Fitting a nanobody to the UPF0102 protein AF333_09925

The surface this nanobody covers on AF333_09925, a UPF0102 protein from Aneurinibacillus, is made of a helical face, a neighboring strand and nearby loops. The helix displays both charged side chains and leucines, and the strand adds phenylalanines.

The target sequence is: MTPPRKTNKQKGEDGELFACRYLEEKGYQLERRNFRTRTGEIDLIMRDGDWLVFIEVKMRTSDMYGHGSEAITAAKQRTIHRTALEYLLQYYGGSTVHSFRFDVIVVTVAASYSEPEIMHILHAF

The starting nanobody is: QLQLVESGGGLVQAGGSMRLSCAASRNIDDYMVGWHRQAPGKQRELVAKIVPELTNYADSVKGRFTISRDNTKNTVYLQMNSLKVEDTAVYYCAALDLPSAPEYWGQGTQVTVSS

The predicted pose of the binder on its target:
């Protein structure tokens, strides 16, 4: 029996889930996935001890090249920052969050069904 | 460095209205800006916060106070209506920028509500 083909949306969700599990194994606690507002979207929001961590997950295959294409544009960074302020107001509006940061996780998937590789860039932006 | 200057405080009779202004020394469009207050002998408390798309208010001021922003003037306002004696306090403006975390604070402006 042939396994069903994954859609682009399912591949993206698998990458976010893999990143989430990777971070949970490192002791992070999931707070929210796919937080969306009119302003934008944040892929993962997790806690690392006292740190509230806003995470952009980027997917790539090992047969890709062009490292510059993996950068987050200044416009995208501002959108993520603004969306994070909305999250803070909505879920932390009555209190002060003293430690937060913005990380990038790059999930690299090989064509050969090998386990994905993670690059975790803390304080990425 | 960001500098915040509050103005608009003073003496007002109970039931009256007053508008406070928080002028920033540079663009604050992407900041979370809040008004806090501290009455004599009490801890500082949050009154209202504003981000680009949302506002939030302490329960004690809902329906009476309105926070707003004029980005062309780098200024955040607190419109205070139906003022009560218990609203008497020094009012402070504070701003938070991402990704850094430090809050910037103004010097405060006194609001006194007489009965």
């Amino acid at each position: 029996m042939t396994p069903p083909r994954k859609t682009n949306k399912q591949k993206g969700e698998d990458g976010e889930l893999f990143a989430c599990r990777y971070l949970e194994e490192k002791g992070y606690q999931l707070e929210r996935r796919n937080f969306r507002t009119r302003t934008g979207e944040i892929d993962l929001i997790m806690r690392d001890g006292d740190w509230l961590v806003f995470i952009e997950v980027k997917m790539r295959t090992s047969d890709m090249y062009g490292h510059g294409s993996e950068a987050i544009t200044a416009a995208k960074q501002r959108t993520i920052h603004r969306t994070a302020l909305e999250y803070l107001l909505q879920y932390y509006g009555g209190s002060t969050v003293h430690s937060f940061r913005f990380d990038v996780i790059v999930v690299t998937v090989a064509a050969s069904y090998s386990e994905p590789e993670i690059m975790h860039i803390l304080h990425a932006f | 460095q960001l500098q915040l200057v509050e103005s608009g405080g003073g003496l007002v009779q109970a039931g009256g209205s007053m508008r406070l202004s928080c002028a920033a020394s540079r663009n604050i469009d992407d900041y979370m800006v809040g008004w806090h207050r501290q009455a004599p002998g009490k801890q500082r408390e949050l009154v209202a916060k504003i981000v680009p798309e949302l506002t939030n208010y302490a329960d004690s001021v809902k329906g009476r106070f309105t926070i707003s922003r004029d980005n062309t003037k780098n200024t955040v306002y607190l419109q205070m209506n139906s003022l009560k004696v218990e609203d008497t306090a020094v009012y402070y403006c504070a701003a938070l920028d991402l990704p850094s975390a430090p809050e910037y604070w103004g010097q405060g402006t006194q609001v006194t509500v007489s009965s």

Residues are numbered sequentially along each chain, without an antibody numbering scheme. The structures, and every judgment of whether a replacement strengthens, weakens or preserves binding, are computed rather than measured. Each trial begins from the best design so far and is compared with it.

Does the L54I variant retain, exceed or fall short of the starting design's binding? It is predicted to fall short. The binder's Leu54, in CDR2, rests against Glu86 and Leu89 of the target helix, while the isoleucine variant cannot be placed reliably. The two side chains are equally large and similarly greasy, so the position of the branch probably matters.

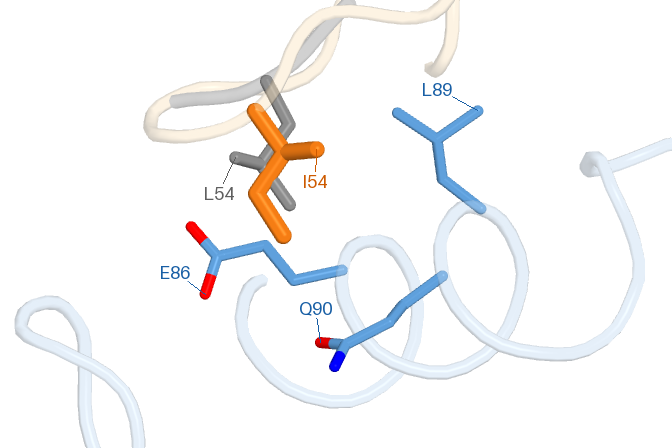
L54I beside target Glu86, Leu89 and Gln90, with the old side chain in gray, the new one in orange and target residues in blue. Only one of the repeated predictions is pictured each time, with dashes for its possible hydrogen bonds; the text follows the consensus of the predictions, so the two can differ.

Would Y31F be a gain or a loss for binding? A predicted gain, and it is carried forward. This CDR1 position only grazes target Leu85, whether it holds tyrosine or phenylalanine. Dropping the hydroxyl may suit the edge of a nonpolar patch, but the contacts themselves do not explain the improvement.

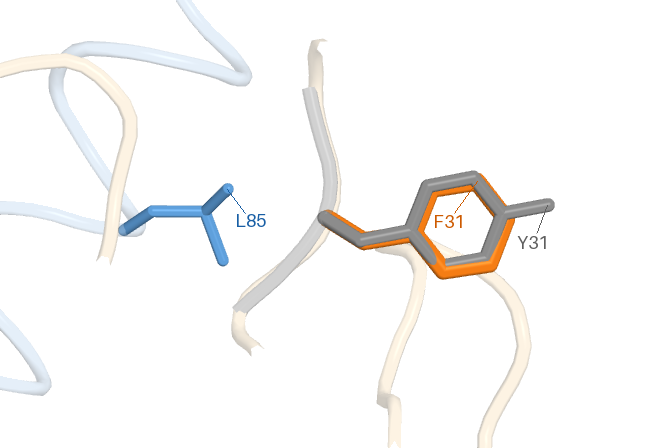
Y31F with target Leu85.

Does M32I improve complementarity at the interface? No, modelled binding becomes far worse. The binder's Met32, in CDR1, lies against target Leu85 and Leu89, and with isoleucine no dependable binding arrangement emerges. A slender, flexible methionine can plausibly settle around these leucines in a way that a shorter, branched side chain cannot.

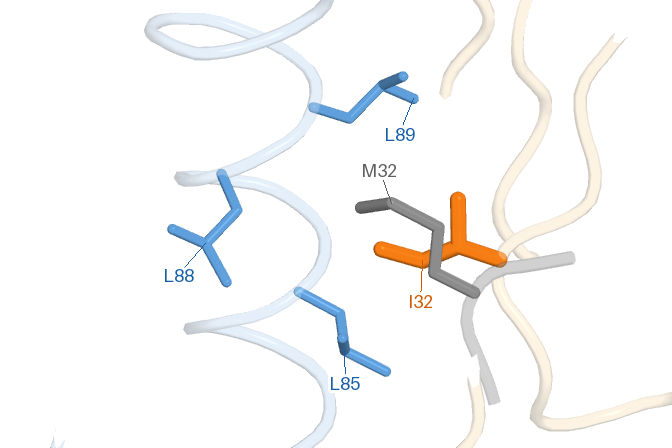
M32I with target Leu85, Leu88 and Leu89.

Does the L96F variant match, beat or trail the best design so far? It roughly matches it in predicted binding, so leucine stays. Either residue at this CDR3 position contacts Phe100 on the target strand. The larger ring finds no additional partner in this design, which may be why little changes.

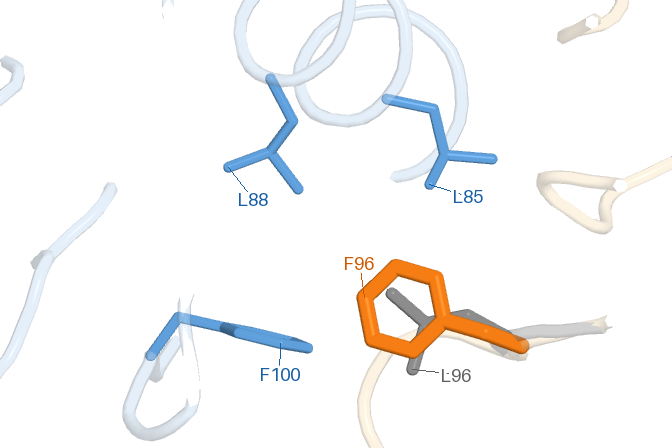
L96F with target Leu85, Leu88 and Phe100.

Is D30L a gain or a loss for binding to the target? A large loss, by prediction. The binder's Asp30, in CDR1, sits against target Arg78 and Arg82 and forms salt bridges with both. The leucine variant has no trustworthy placement. The likely cause is that a hydrocarbon side chain leaves these positive charges without their negative partner.

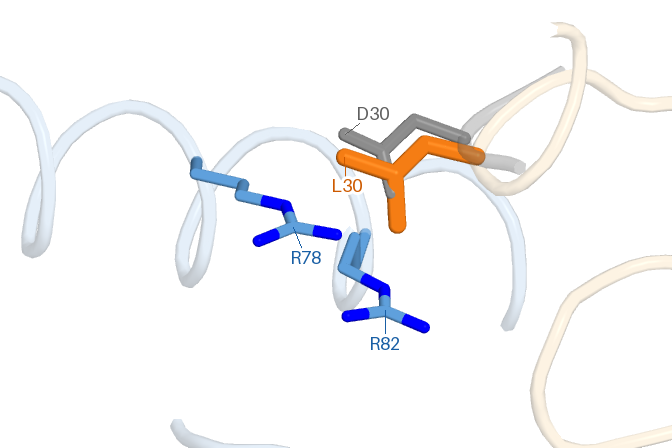
D30L laid onto the earlier design's pose, with target Arg78 and Arg82.

Does P102T give a better fit to the target? Yes, computed binding improves, and the replacement is kept. Neither proline nor threonine at this CDR3 position makes lasting contact with the target. Elsewhere, binder Glu53 gains a salt bridge to target Arg82 and binder Ala101 meets target Phe100, while binder Pro99 loses touch with target Phe102. Removing proline's backbone constraint may let the loop settle differently.

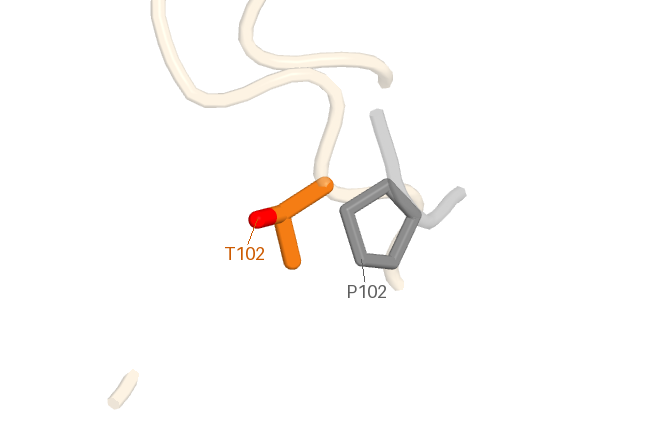
P102T, with no target residue close enough to be drawn.

Does a variant with both P52G and L96F retain, exceed or fall short of the binding of the best design so far? It is predicted to exceed it, and both replacements go forward. In CDR2, glycine gives up the contact that Pro52 makes with target Arg82. In CDR3, phenylalanine keeps leucine's contact with target Phe100 and also reaches target Leu85 and Thr96.

The binder's Met32 and Lys49 also shift from target Leu89 to target Gly94, where the lysine hydrogen bonds to the backbone, and binder Glu53 loses its salt bridge to target Arg82. A more flexible CDR2 may help the ring seat itself, but this trial cannot divide the credit between the replacements.

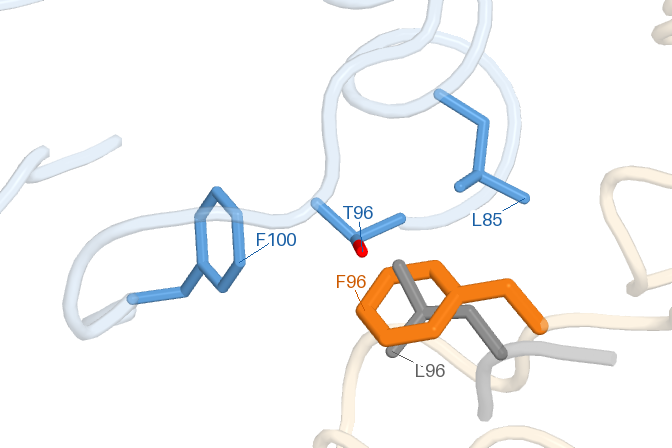
L96F with target Leu85, Thr96 and Phe100.

Would P99G help or hurt binding? It is expected to hurt. The binder's Pro99, in CDR3, leans on target His81, which glycine scarcely reaches. Proline offers both a small nonpolar surface and a constrained backbone, and losing either could account for the decline.

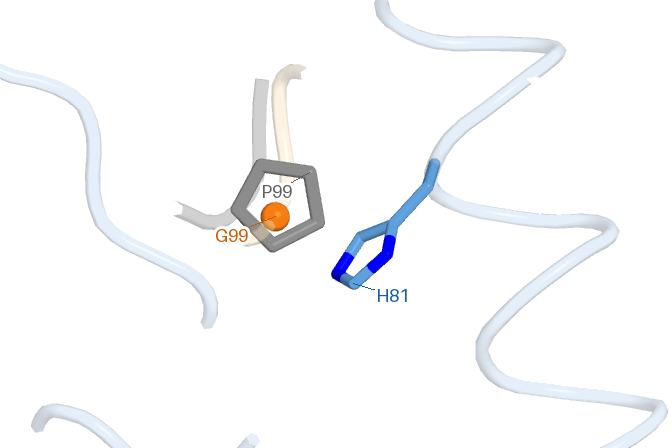
P99G with target His81.

Does F96H make the interface more complementary? No, predicted binding worsens sharply. The binder's Phe96 contacts target Leu85, Thr96 and Phe100, whereas histidine only brushes Leu85. Binder Met32 regains target Leu89, evidently without making up the difference. Histidine is aromatic too, but its smaller, more polar ring seems poorly suited to this largely greasy patch.

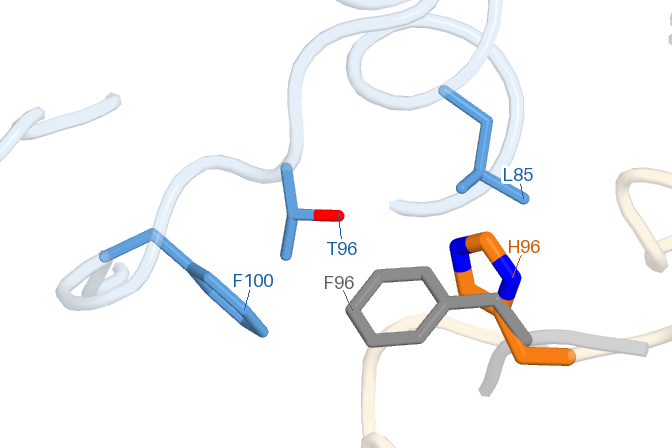
F96H with target Leu85, Thr96 and Phe100.

Does the V51E variant equal, surpass or fall below the best design so far? Its computed binding falls far below. The binder's Val51, in CDR2, nestles against target Leu85, Glu86 and Leu89, and the glutamate variant yields no reliable complex. A negative charge here would probably be partly buried by the leucines and repelled by the target's own glutamate.

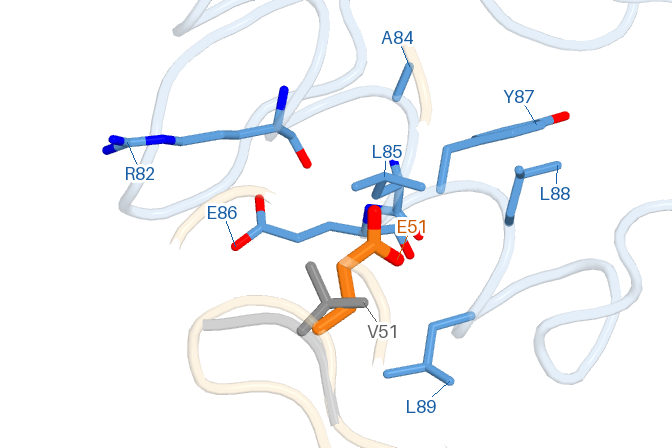
V51E laid onto the earlier design's pose, with target residues including Leu85, Glu86 and Leu89.

Would T55I be a gain or a loss? Neither: predicted binding is about the same, and threonine stays. Both side chains at this CDR2 position make only glancing contact with target Leu89. Extra hydrophobic surface apparently earns little when the target does not cover it.

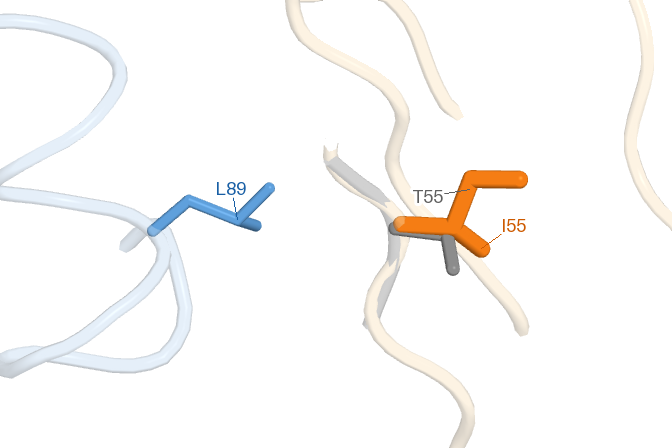
T55I with target Leu89.

Does P99L improve the fit at the interface? No, modelled binding is far worse. Leucine preserves proline's contact with target His81, but binder Phe96 loses target Thr96, while binder Met32 picks up target Leu89. With both a smaller and a larger residue faring worse, proline's value probably lies in how it shapes CDR3.

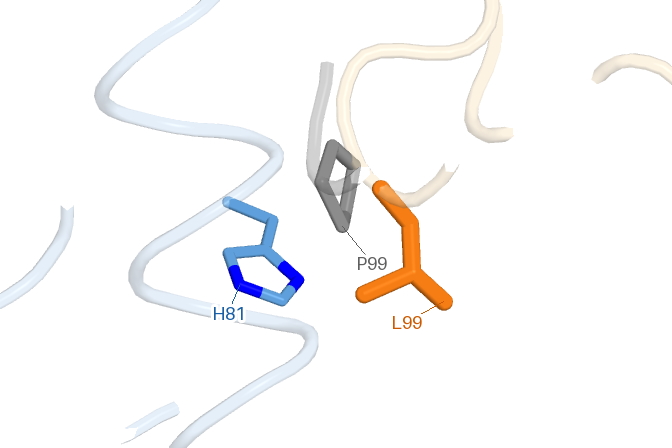
P99L with target His81.

Does the variant combining L54D and L98I retain, exceed or fall short of the binding of the best design so far? It is predicted to fall far short. Beforehand, binder Leu54 contacts target Glu86, and binder Leu98, in CDR3, sits among target Ala84, Leu85, Leu88, Phe100 and Phe102. Afterward, the nanobody's position is uncertain. Aspartate may be repelled by the glutamate, and isoleucine may fit poorly between helix and strand, but their effects cannot be separated.

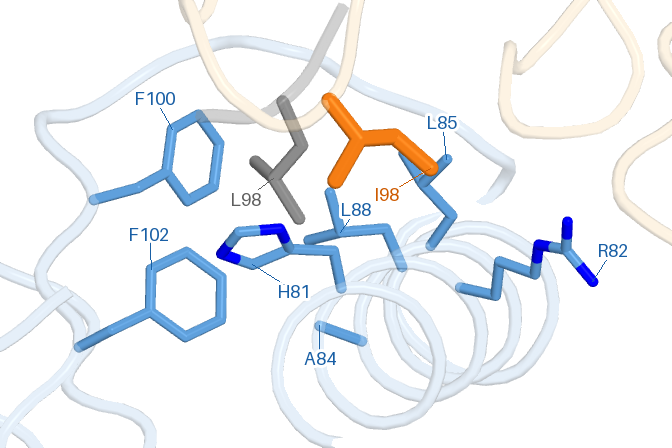
L98I laid onto the earlier design's pose, with target residues including Ala84, Leu85, Leu88, Phe100 and Phe102.

Is K49Y a gain or a loss for binding? A large predicted loss. The binder's Lys49, in CDR2, touches Gly94 in a target loop and hydrogen bonds to its backbone. The tyrosine variant gives no convincing arrangement on the target. A rigid ring presumably cannot reproduce the way lysine's flexible chain delivers an amino group to that backbone.

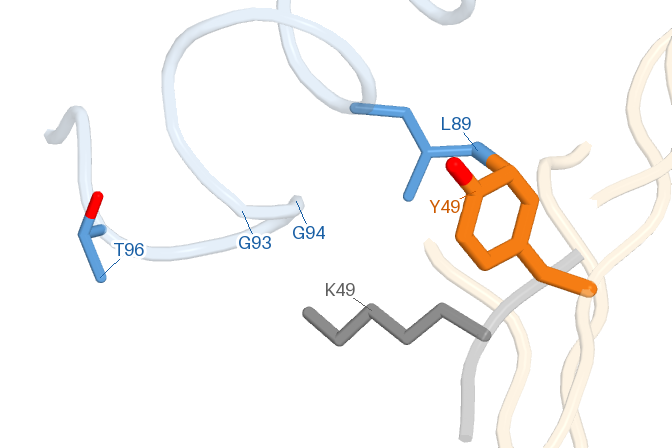
K49Y with target Leu89, Gly93, Gly94 and Thr96.

Do L54E and F96Y together improve complementarity? No, computed binding drops steeply. Binder Leu54 lies against target Glu86, and binder Phe96 against target Leu85, Thr96 and Phe100, but the variant's placement is too uncertain to assign new contacts. Glutamate could set like charges side by side, and tyrosine could push a hydroxyl into nonpolar surroundings. Either or both may be responsible.

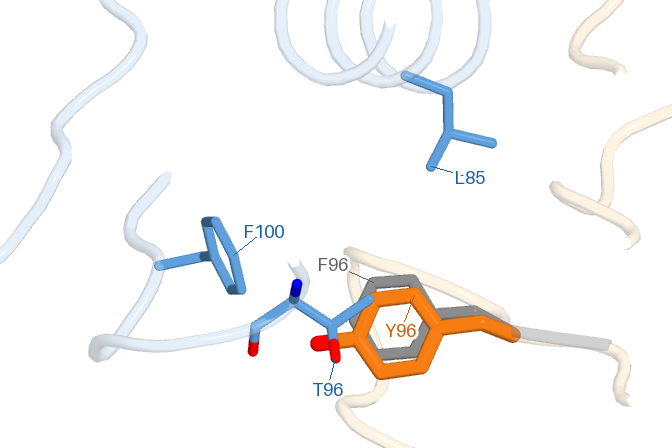
F96Y laid onto the earlier design's pose, with target Leu85, Thr96 and Phe100.

Does the D97E variant match, beat or trail the best design so far? It beats it in predicted binding and is carried forward. Neither acid at this CDR3 position holds a steady contact with the target. However, binder Lys49 regains target Leu89, binder Pro99 regains target Phe102, and binder Glu103 forms a hydrogen bond to target Thr96. Since the charge is unchanged, the longer side chain may act indirectly by adjusting the loop.

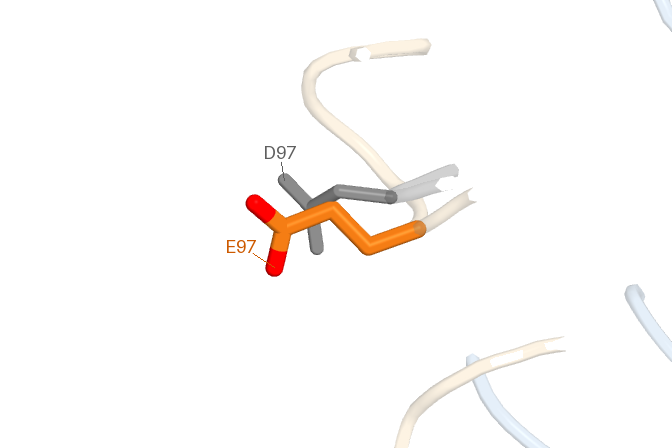
D97E, with no target residue near enough to be drawn.

Would F96L be a gain or a loss at this point? A predicted loss, so phenylalanine stays. Leucine still reaches target Leu85 and Thr96 but loses target Phe100, and binder Asp30 sits less snugly against target Arg78. New contacts from binder Met32, Glu53 and Leu98 to target Leu89, Arg38 and His81, respectively, do not appear to compensate. Leucine and phenylalanine perform alike in the earlier L96F trial on its own, so the ring's advantage seems to depend on the surrounding design.

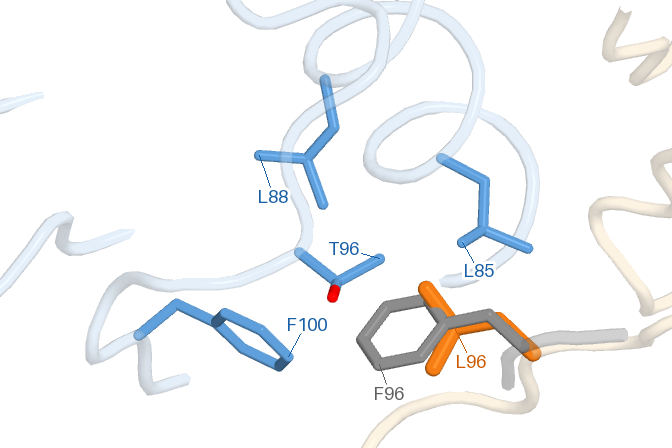
F96L with target Leu85, Leu88, Thr96 and Phe100.

The best design overall carries Y31F, P52G, L96F, D97E and P102T. It is predicted to bind far better than the starting nanobody, and its interface is modelled with confidence.

Its sequence is: QLQLVESGGGLVQAGGSMRLSCAASRNIDDFMVGWHRQAPGKQRELVAKIVGELTNYADSVKGRFTISRDNTKNTVYLQMNSLKVEDTAVYYCAAFELPSATEYWGQGTQVTVSS

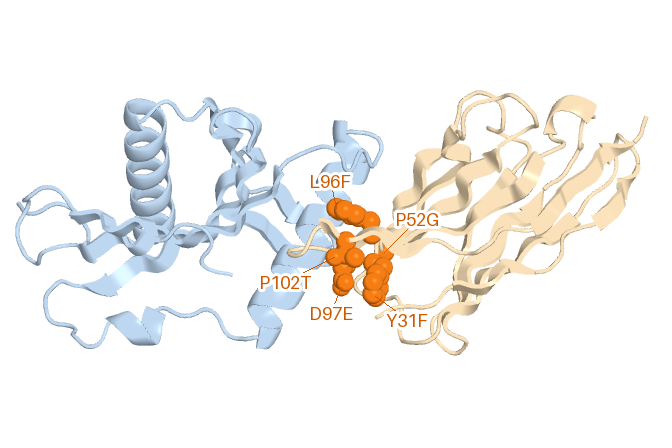
The whole final complex, with the target in pale blue, the binder in pale orange and the side chains that differ from the start as orange spheres.

Against this target, the predictions favor a closely fitted nonpolar center with polar partners around it. The binder's Met32, Val51, Phe96 and Leu98 together cover target Leu85, Leu89, Phe100 and Phe102. The preferred side chains are a flexible methionine at 32, a small hydrophobic residue at 51 and, in the final setting, a nonpolar aromatic ring at 96. Leucine is favored at 54 and remains at 98, although the latter is never varied alone.

Around that center, the predictions favor an acid at binder position 30 for target Arg78 and Arg82, a lysine at 49 for the backbone of target Gly94, and a proline at 99 beside target His81. Binder positions with little or no contact also count, with Phe31, Glu97 and Thr102 each improving computed binding, while Gly52 is supported only in combination with Phe96. The changes to avoid, by these predictions, are isoleucine at 32 or 54, removal of the charge at 30, tyrosine at 49, glycine or leucine at 99, histidine at 96, and an acid facing target Glu86 from position 51 or, less certainly, 54.